# An antibody Fv against a pentapeptide repeat protein

The starting design was an antibody Fv that lay mainly across loops of a pentapeptide repeat-containing protein from Haloplasma contractile. Nothing was measured in a laboratory: every structure and outcome was a computed prediction.

Target sequence: MNAWMDDAILKNALLCDALIGDQLIRANLENADLTGSRLYGADFTYANLKGIKLLCKEIEKTKFNGAIYNGDTIFPDNFIPEQHGMKKASK

Starting design: VH: EVQLQQSGPELVKPGASVKISCKASGYISSKSTDNWMKQSPEKSLEWIGEIDTAKGKVTDNQKFKAKATLTVDKSSSTAYMQLKSLTSEDSAVYYCARMAFDYWGQGTSVTVSS VL: DIVLTQSPASLAVSLGQRATISCRASESVTKDDQSFLQWYQQKPGQPPKVLIYAGDNLESGVPARFSGSGSGTDFSLNIHPVEEDDIAMYFCQQLLKLPYTFGGGTKLEIK

Here is the predicted structure of the unmutated complex.
Amino acid sequence: MNAWMDDAILKNALLCDALIGDQLIRANLENADLTGSRLYGADFTYANLKGIKLLCKEIEKTKFNGAIYNGDTIFPDNFIPEQHGMKKASK
Amino acid sequence: EVQLQQSGPELVKPGASVKISCKASGYISSKSTDNWMKQSPEKSLEWIGEIDTAKGKVTDNQKFKAKATLTVDKSSSTAYMQLKSLTSEDSAVYYCARMAFDYWGQGTSVTVSS
Amino acid sequence: DIVLTQSPASLAVSLGQRATISCRASESVTKDDQSFLQWYQQKPGQPPKVLIYAGDNLESGVPARFSGSGSGTDFSLNIHPVEEDDIAMYFCQQLLKLPYTFGGGTKLEIK
């Protein structure tokens, strides 16, 4: 999917095995499940990624500057969110 | 540690152009955004625009669209801002910043004198 | 453009007391319970430094005596207790609507 979804509200979305190349700037994906998704140059700048399952393909091609995560967020092995500009929420 | 080093101060005549550089050192994601800000003598901050350092996509503040051109050289990790048709109104300190404004350059003073 | 109005423009506070700086937005900078509002400290001759992100989250390495609160159009930066190291300019910034905009700044001094 290669569309402009800036500011979209996608809380609890089930997007497993999707092709995600969209601009998702400031999108709310809290608790969404992206397991198996291919992140085709997606842009999550300032997005709400709290509780998200980010078990995605091609995550290195994705922009996360200023995206918010928390202790419930699940990352791929060896992914360091701060090296991608992500910020941890206090709750 | 990430550091942003900007080019030195500029003293220029009205009508001239300047090109300010902003070079990143240390680890910084290749998927980053470089932002440019103007701080005028009254200490107000204005966002000029941003450039995606990987894709080169520019998003401008309409106020600065005719004044500033943003570019990036990925091989040197350097972002540039060119200011053209300078007037005394353009005299300010200019900053670059990256990764959601987490890292700032030291600032570049531009003085336009007649 | 979203206009951010800070108050007061200048504030003098005794050591150990509380400083409160207000940022009022011309329209909401909160969307779906997330505030797109940052606070910065700028000391003389230095660039701004992030203190608070997303309205109320403390930046790593910033002392716990700084806190952010508010939502919608009304936000506050609180400093308690005030220390000498806090002498600086303070700015808010919104990141919800292009162009991103800053408040006019508040100068904090020690009485």
């Amino acid at each position: 999917m290669n569309a402009w979804m800036d500011d979209a509200i996608l809380k609890n979305a089930l997007l497993c095995d999707a092709l995600i190349g969209d601009q998702l700037i400031r999108a709310n994906l809290e608790n969404a499940d992206l397991t198996g998704s291919r992140l085709y140059g997606a842009d999550f700048t300032y997005a709400n990624l709290k509780g998200i399952k980010l078990l995605c393909k091609e995550i290195e091609k994705t922009k996360f500057n200023g995206a918010i995560y928390n202790g419930d967020t699940i990352f791929p092995d060896n992914f360091i969110p701060e090296q991608h500009g992500m910020k941890k929420a206090s709750k | 540690e990430v550091q942003l080093q900007q080019s030195g101060p500029e003293l220029v005549k009205p009508g001239a152009s300047v090109k300010i550089s902003c070079k990143a050192s240390g680890y910084i994601s290749s998927k980053s955004t470089d932002n440019w800000m103007k701080q005028s003598p009254e200490k107000s901050l204005e966002w000029i625009g941003e450039i995606d350092t990987a894709k080169g996509k520019v998003t401008d503040n309409q106020k600065f669209k005719a004044k500033a051109t943003l570019t990036v050289d990925k091989s040197s990790s350097t972002a540039y801002m060119q200011l053209k048709s300078l007037t005394s109104e353009d005299s300010a300190v200019y900053y670059c910043a990256r990764m959601a404004f987490d890292y700032w350059g030291q600032g570049t003073s531009v003085t336009v004198s007649s | 453009d979203i206009v951010l109005t800070q108050s007061p423009a200048s504030l003098a506070v005794s050591l150990g007391q509380r400083a409160t700086i207000s940022c009022r937005a011309s329209e909401s900078v909160t969307k779906d319970d997330q505030s797109f509002l940052q606070w910065y400290q700028q000391k003389p001759g230095q660039p701004p430094k992030v203190l608070i992100y997303a309205g109320d989250n403390l930046e790593s390495g910033v002392p716990a005596r700084f806190s952010g609160s508010g939502s919608g159009t009304d936000f506050s930066l609180n400093i308690h207790p005030v220390e000498e190291d806090d002498i600086a300019m303070y700015f808010c910034q919104q990141l919800l609507k292009l162009p991103y905009t800053f408040g006019g700044g508040t100068k904090l001094e020690i009485k």

Numbering is sequential along each chain and follows no antibody scheme. Binder residues are marked VH or VL, and unmarked residues belong to the target.

VH Ala100 and VL Phe36, VL Leu95 and VL Tyr100 gathered around the target's Tyr46, while the third VL loop hydrogen-bonded to Arg26. VH Asp52 formed a salt bridge with Lys63, as VH Asp102 and VL Glu59 did with Lys87. The framework residue VL Tyr53 rested against Ile68, Lys87 and Lys88.

## VH Gln29 and VL Glu31

With glutamine in place of VH Ser29 and glutamate in place of VL Lys31, predicted binding dropped. The glutamine gained a hydrogen bond to the backbone of Gln83. The glutamate, however, lost lysine's bond to the Arg26 backbone and brought a negative charge near Asp7, a repulsion that may have outweighed the gain.

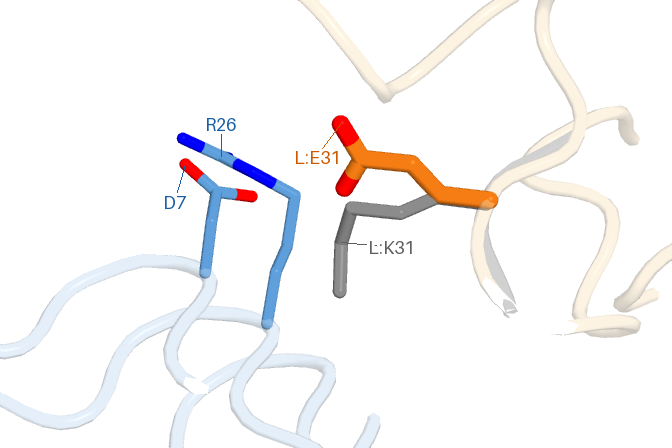
Glutamate in place of VL Lys31 near Asp7 and Arg26, with the old side chain gray, the new one orange and target residues blue. These views use one predicted model apiece and draw its polar contacts as dashes; the text follows the consensus of the predictions, so the two can differ.

## VH Leu29, VH Tyr32 and VH Gln102

For leucine in place of VH Ser29, tyrosine in place of VH Ser32 and glutamine in place of VH Asp102, modelled binding deteriorated. The Fv adopted another pose, with the leucine against Gly41 and the tyrosine lacking a steady partner. VH position 102 traded its Lys87 salt bridge for a hydrogen bond to Lys63, so its charge may have helped anchor the original arrangement.

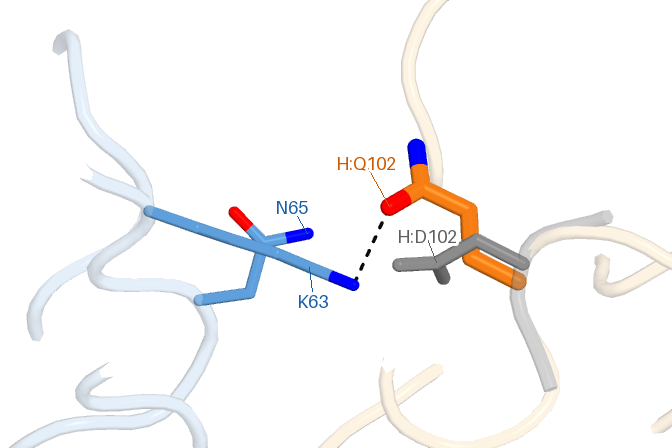
Glutamine in place of VH Asp102 near Lys63 and Asn65, with the old binder laid onto the new pose.

## VL His53, VL Asp57 and VL Gln96

The model indicated that histidine in place of VL Tyr53, aspartate in place of VL Asn57 and glutamine in place of VL Leu96 weakened the interface. The aspartate and glutamine preserved the hydrogen bonds to Ser90 and Arg26, respectively. The smaller histidine ring still touched Lys87 but let go of Ile68 and Lys88, the likeliest source of the loss.

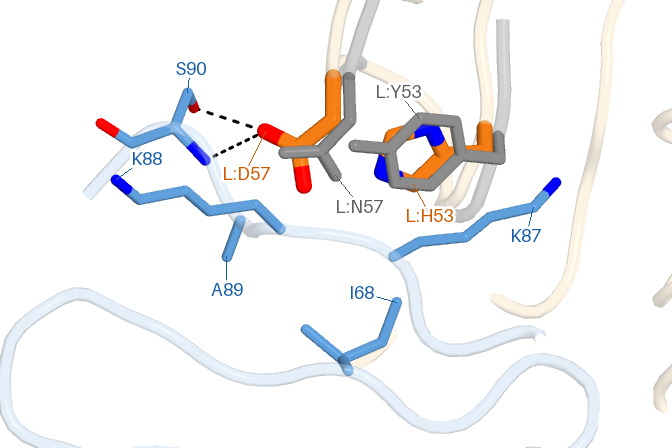
Histidine in place of VL Tyr53 and aspartate in place of VL Asn57, with Ile68 and Lys87 through Ser90.

## VL Tyr32 and VL Asp59

Calculations indicated that tyrosine in place of VL Asp32 and aspartate in place of VL Glu59 disfavored complex formation. The tyrosine stayed against Ile9 but lacked the hydrogen bond to Asn28. The shorter acid still paired with Lys87, although VL Tyr53 lost its packing against Lys88. Either substitution could have been responsible.

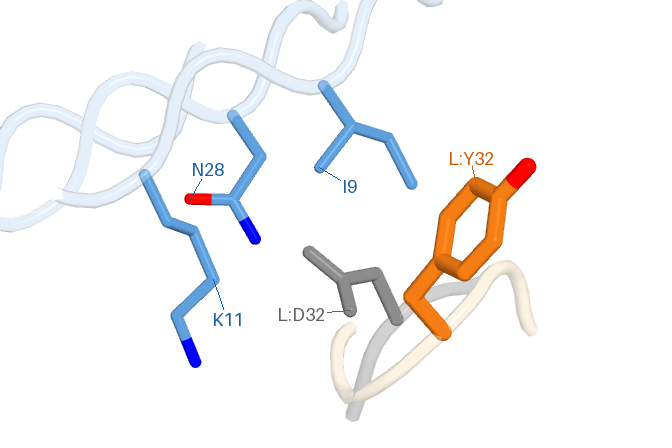
Tyrosine in place of VL Asp32, with Ile9, Lys11 and Asn28.

## VH Ile52, VL His31 and VL Arg95

With isoleucine in place of VH Asp52, histidine in place of VL Lys31 and arginine in place of VL Leu95, predicted binding fell steeply. The Fv could not be placed reliably, so its new contacts were unknown. Plausible causes included removing an acidic partner of Lys63 and adding a positive charge where the binder's backbone had held Arg26.

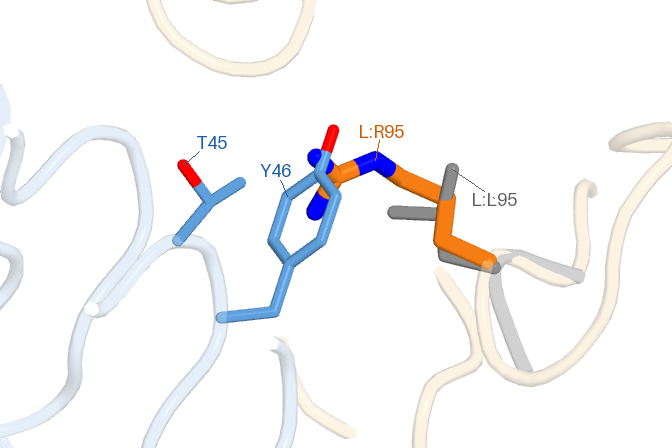
Arginine in place of VL Leu95 near Thr45 and Tyr46, with the variant laid onto the earlier pose.

## VH Tyr52 and VL Val100

For tyrosine in place of VH Asp52 and valine in place of VL Tyr100, modelled binding deteriorated sharply. No trustworthy pose emerged. On chemical grounds, tyrosine could not replace the salt bridge to Lys63, and valine offered neither a ring for Tyr46 nor a hydroxyl for Arg26.

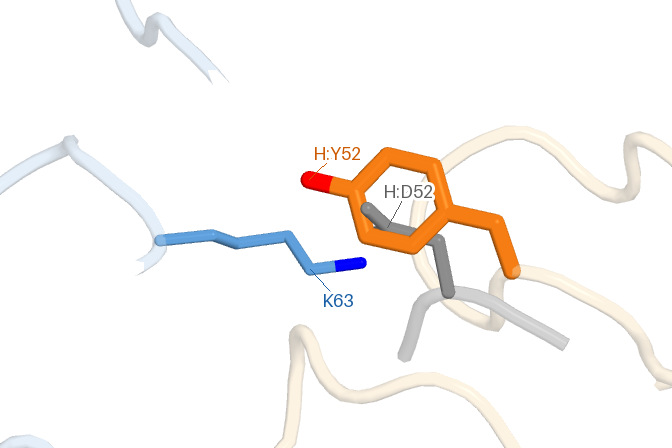
Tyrosine in place of VH Asp52, with Lys63.

## VH Leu33 and VL Glu53

According to the model, leucine in place of VH Thr33 and glutamate in place of VL Tyr53 greatly weakened the interface. The Fv moved, and the leucine met Trp4, whereas threonine had bonded to Lys63 and Asn65. The glutamate took over those partners, but its new salt bridge apparently could not compensate for the contacts abandoned, including tyrosine's packing around Ile68.

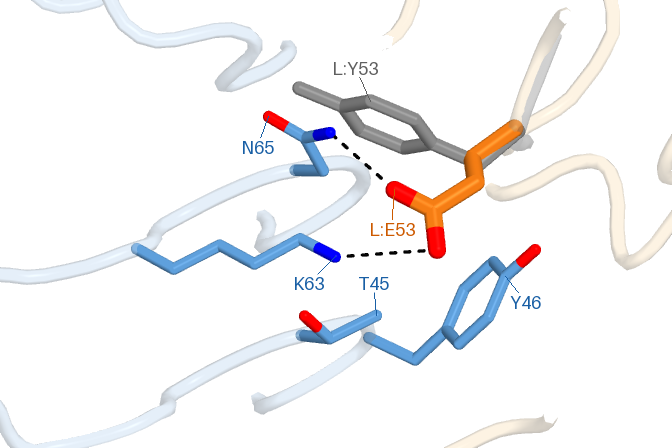
Glutamate in place of VL Tyr53 near Tyr46, Lys63 and Asn65, with the old binder laid onto the new pose.

## VH Arg27, VH Trp102 and VL Asp53

In the calculations, arginine in place of VH Tyr27, tryptophan in place of VH Asp102 and aspartate in place of VL Tyr53 strongly disfavored complex formation. The pose was too uncertain to interpret. The variant removed a ring that had lain against Gln83, along with both an acid and a ring that had held Lys87, which together may have left too little support.

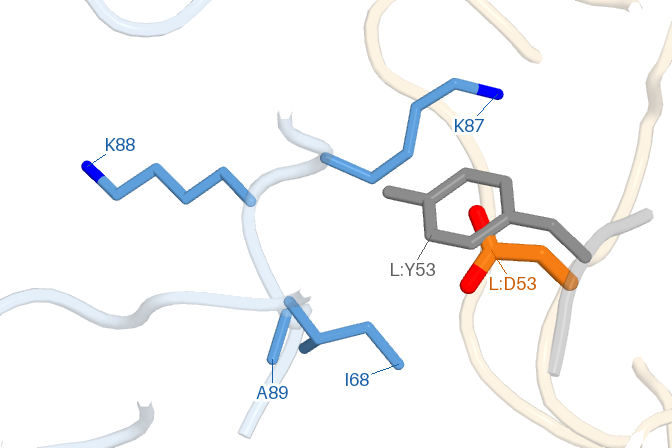
Aspartate in place of VL Tyr53, with Ile68, Lys87, Lys88 and Ala89.

## VH His29 and VL Val100

With histidine in place of VH Ser29 and valine in place of VL Tyr100, predicted binding dropped. Neither new residue made a lasting contact. The serine had only grazed the target, whereas the tyrosine had bonded to Arg26 and leaned on Tyr46, so its removal probably mattered more. VH Ala100 also lost its packing against Tyr46.

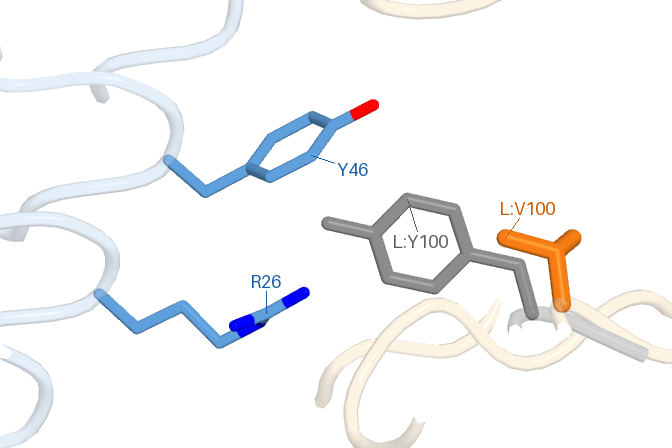
Valine in place of VL Tyr100, with Arg26 and Tyr46.

## VH Thr32, VH Met100 and VL Gln53

For threonine in place of VH Ser32, methionine in place of VH Ala100 and glutamine in place of VL Tyr53, modelled binding held about steady. In a different pose, the threonine's backbone bonded to Asp22, the methionine spread over Ile25, Thr45 and Tyr46, and the glutamine bonded to Asn65. These contacts may have offset the loss of tyrosine's packing. The starting design remained the best design so far.

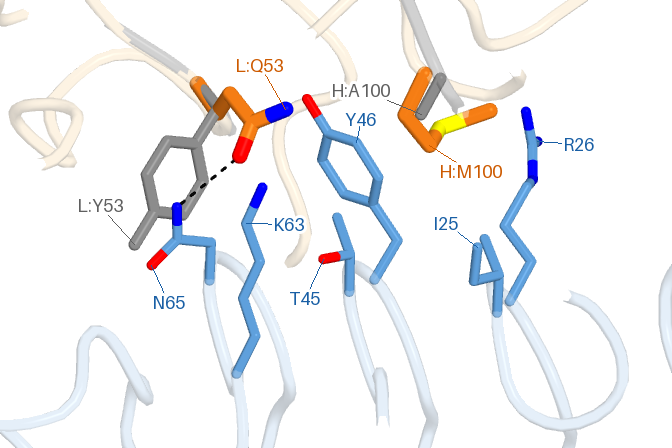
Glutamine in place of VL Tyr53 and methionine in place of VH Ala100 near Ile25, Thr45, Tyr46 and Asn65, with the old binder laid onto the new pose.

## VH Asn99, VL Met34 and VL Ser96

The model indicated that asparagine in place of VH Met99, methionine in place of VL Gln34 and serine in place of VL Leu96 strengthened the interface. VH position 99 exchanged packing against His84 for a hydrogen bond and packing with Asn65. VL Met34 gave up glutamine's bond to the Tyr46 backbone and settled against Ala47, Asn48 and Ile68, a partly nonpolar patch that plausibly suited its flexible, hydrophobic side chain.

The serine kept the backbone bond to Arg26, and VL Lys31 gained a salt bridge with Asp7. All three substitutions were carried forward, their separate contributions unresolved.

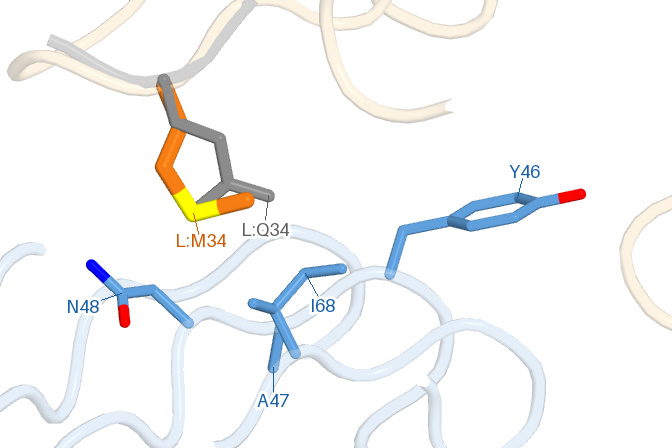
Methionine in place of VL Gln34, with Tyr46, Ala47, Asn48 and Ile68.

## VH Asp33 and VH Pro100

Calculations indicated that aspartate in place of VH Thr33 and proline in place of VH Ala100 favored complex formation. The aspartate turned a hydrogen bond with Lys63 into a salt bridge, joining VH Asp52 at that lysine. Proline kept alanine's contact with Tyr46, added Gly66 and Lys87, and may have stiffened the loop. Beside it, the side chain of VH Asn99 switched from Asn65 to Tyr46. Charge pairing and fuller packing could each have helped, and this variant became the best design so far.

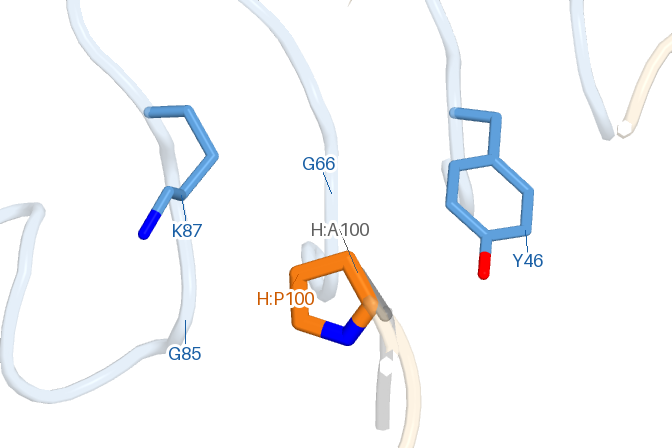
Proline in place of VH Ala100, with Tyr46, Gly66, Gly85 and Lys87.

## VH Ser100, VL Phe32 and VL Arg34

With serine in place of VH Pro100, phenylalanine in place of VL Asp32 and arginine in place of VL Met34, predicted binding fell steeply. Serine bonded to Tyr46 but lost proline's contacts with Gly66 and Lys87, and VH Asn99 let go of Tyr46. Phenylalanine touched Ile9 without bonding to Asn28. Arginine bonded to the backbones of Tyr46 and Gly66 but left Ala47 and Asn48. The new hydrogen bonds seemed a poor exchange for what was lost.

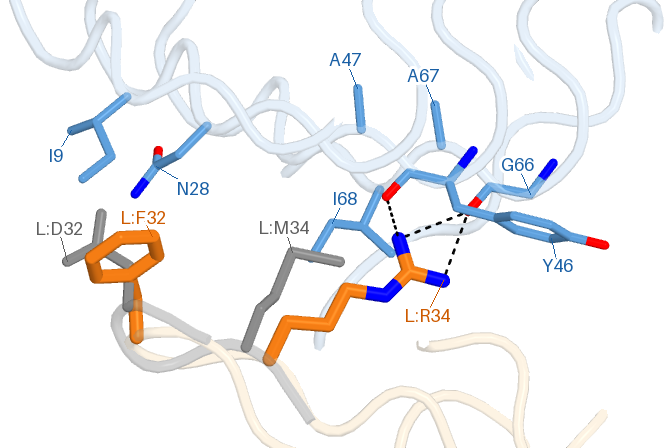
Arginine in place of VL Met34 and phenylalanine in place of VL Asp32, with Ile9, Asn28, Tyr46, Gly66 and Ile68.

## VH Met99, VH Ala100 and VL Gln34

For methionine in place of VH Asn99, alanine in place of VH Pro100 and glutamine in place of VL Met34, all returns to starting residues, modelled binding deteriorated. The methionine only brushed the target, the alanine did not reach Gly66 or Lys87, and the glutamine regained its bond to the Tyr46 backbone while losing Ala47 and Ile68. Since VH Asp33 and VL Ser96 stayed, the comparison supported the three replaced residues as a group.

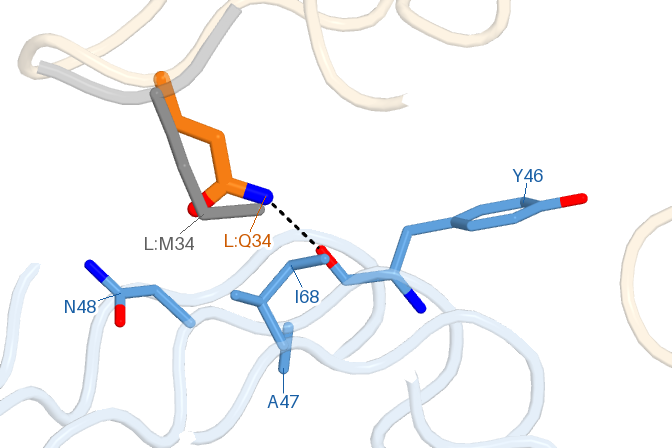
Glutamine in place of VL Met34, with Tyr46, Ala47, Asn48 and Ile68.

## VH Thr32 and VL His31

According to the model, threonine in place of VH Ser32 and histidine in place of VL Lys31 left the interface about as strong as before. Threonine gained a hydrogen bond to Asn65. Histidine reduced the Asp7 salt bridge to a hydrogen bond but also removed a positive charge near Arg26. These effects may have cancelled, and neither substitution was kept.

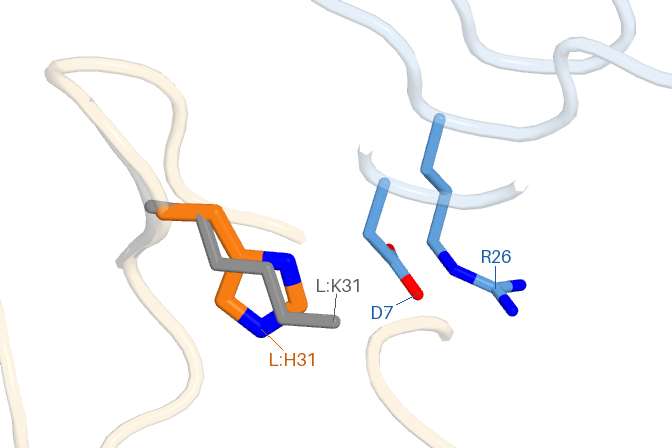
Histidine in place of VL Lys31, with Asp7 and Arg26.

## VH Ser31 and VL Leu96

In the calculations, serine in place of VH Lys31 and leucine in place of VL Ser96 were roughly neutral toward complex formation. The serine lay against Lys63 without lysine's bonds to His84 and the Glu60 backbone, a loss perhaps balanced by a new bond from VH Ser32 to Asn65. VL position 96 held Arg26 through its backbone with either side chain. The best design so far was unchanged.

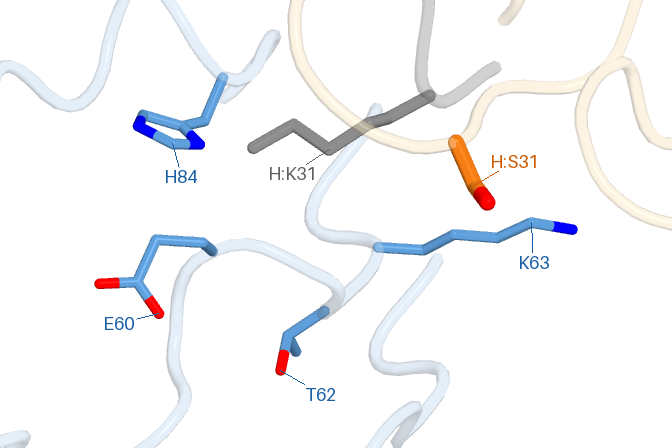
Serine in place of VH Lys31, with Glu60, Thr62, Lys63 and His84.

## VH Thr31, VL Lys57 and VL Ile96

With threonine in place of VH Lys31, lysine in place of VL Asn57 and isoleucine in place of VL Ser96, predicted binding dropped sharply. Threonine traded the bonds to Glu60 and His84 for packing against Lys61 and Lys63, and isoleucine kept the backbone bond to Arg26. Similar changes had just been tolerated, which cast suspicion on VL Lys57. It touched Ala89 but lost the bond to Ser90, and its charge may have been unwelcome near Lys87 and Lys88. VL Tyr53 also lost its packing against Lys88.

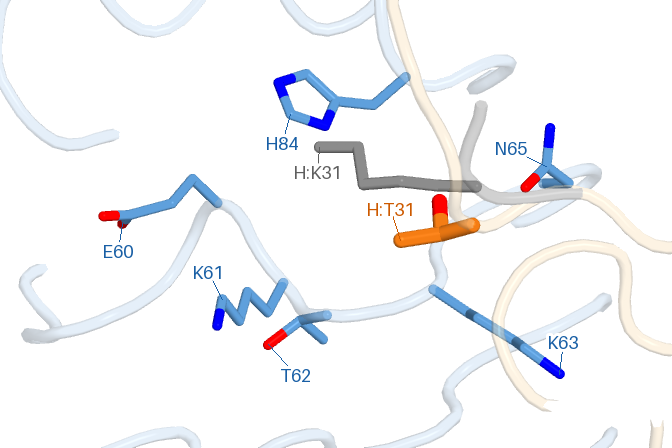
Threonine in place of VH Lys31, with Glu60, Lys61, Lys63 and His84.

## The design with VH Asp33, VH Asn99, VH Pro100, VL Met34 and VL Ser96

The best design overall carried these five substitutions. Its predicted binding was far better than that of the starting design, and its interface was modelled with confidence.

Final design: VH: EVQLQQSGPELVKPGASVKISCKASGYISSKSDDNWMKQSPEKSLEWIGEIDTAKGKVTDNQKFKAKATLTVDKSSSTAYMQLKSLTSEDSAVYYCARNPFDYWGQGTSVTVSS VL: DIVLTQSPASLAVSLGQRATISCRASESVTKDDMSFLQWYQQKPGQPPKVLIYAGDNLESGVPARFSGSGSGTDFSLNIHPVEEDDIAMYFCQQLSKLPYTFGGGTKLEIK

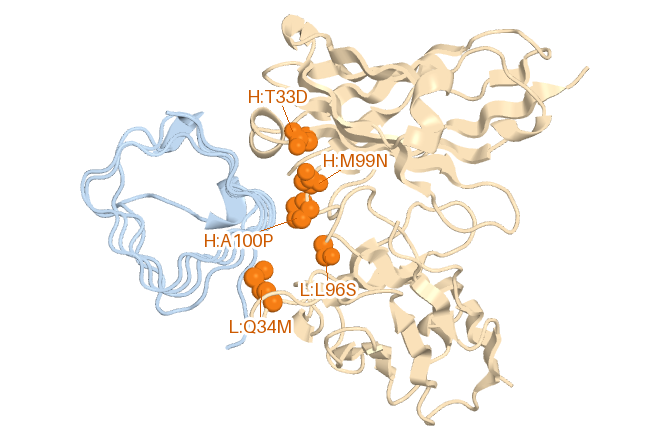
The whole final complex, with the target pale blue, the binder pale orange and the side chains that differ from the start as orange spheres.

## What the predictions favored

The predictions favored close packing around the target's Tyr46, supplied by VH Asn99, VH Pro100, VL Phe36 and VL Leu95, with the asparagine adding a hydrogen bond. Nearby, they preferred a flexible nonpolar side chain at VL position 34 against Ala47 and Ile68, and a tyrosine at VL position 53 across Ile68, Lys87 and Lys88. Acids suited the target's lysines: VH Asp33 and VH Asp52 for Lys63, and VH Asp102 and VL Glu59 for Lys87. Small polar residues at VL positions 32 and 57 provided hydrogen bonds to Asn28 and Ser90. VL position 96, which bonded through its backbone, appeared less demanding.

Variants fared worse in prediction when they removed those acids, cut VL Tyr100 down to valine, put an aromatic ring at VL position 32, or placed like charges near Asp7 or the Lys87 and Lys88 pair. Replacing VL Tyr53 broke even only with glutamine, in a different pose. Because every variant combined substitutions, these preferences rested on groups of changes and remained inferences for any single position.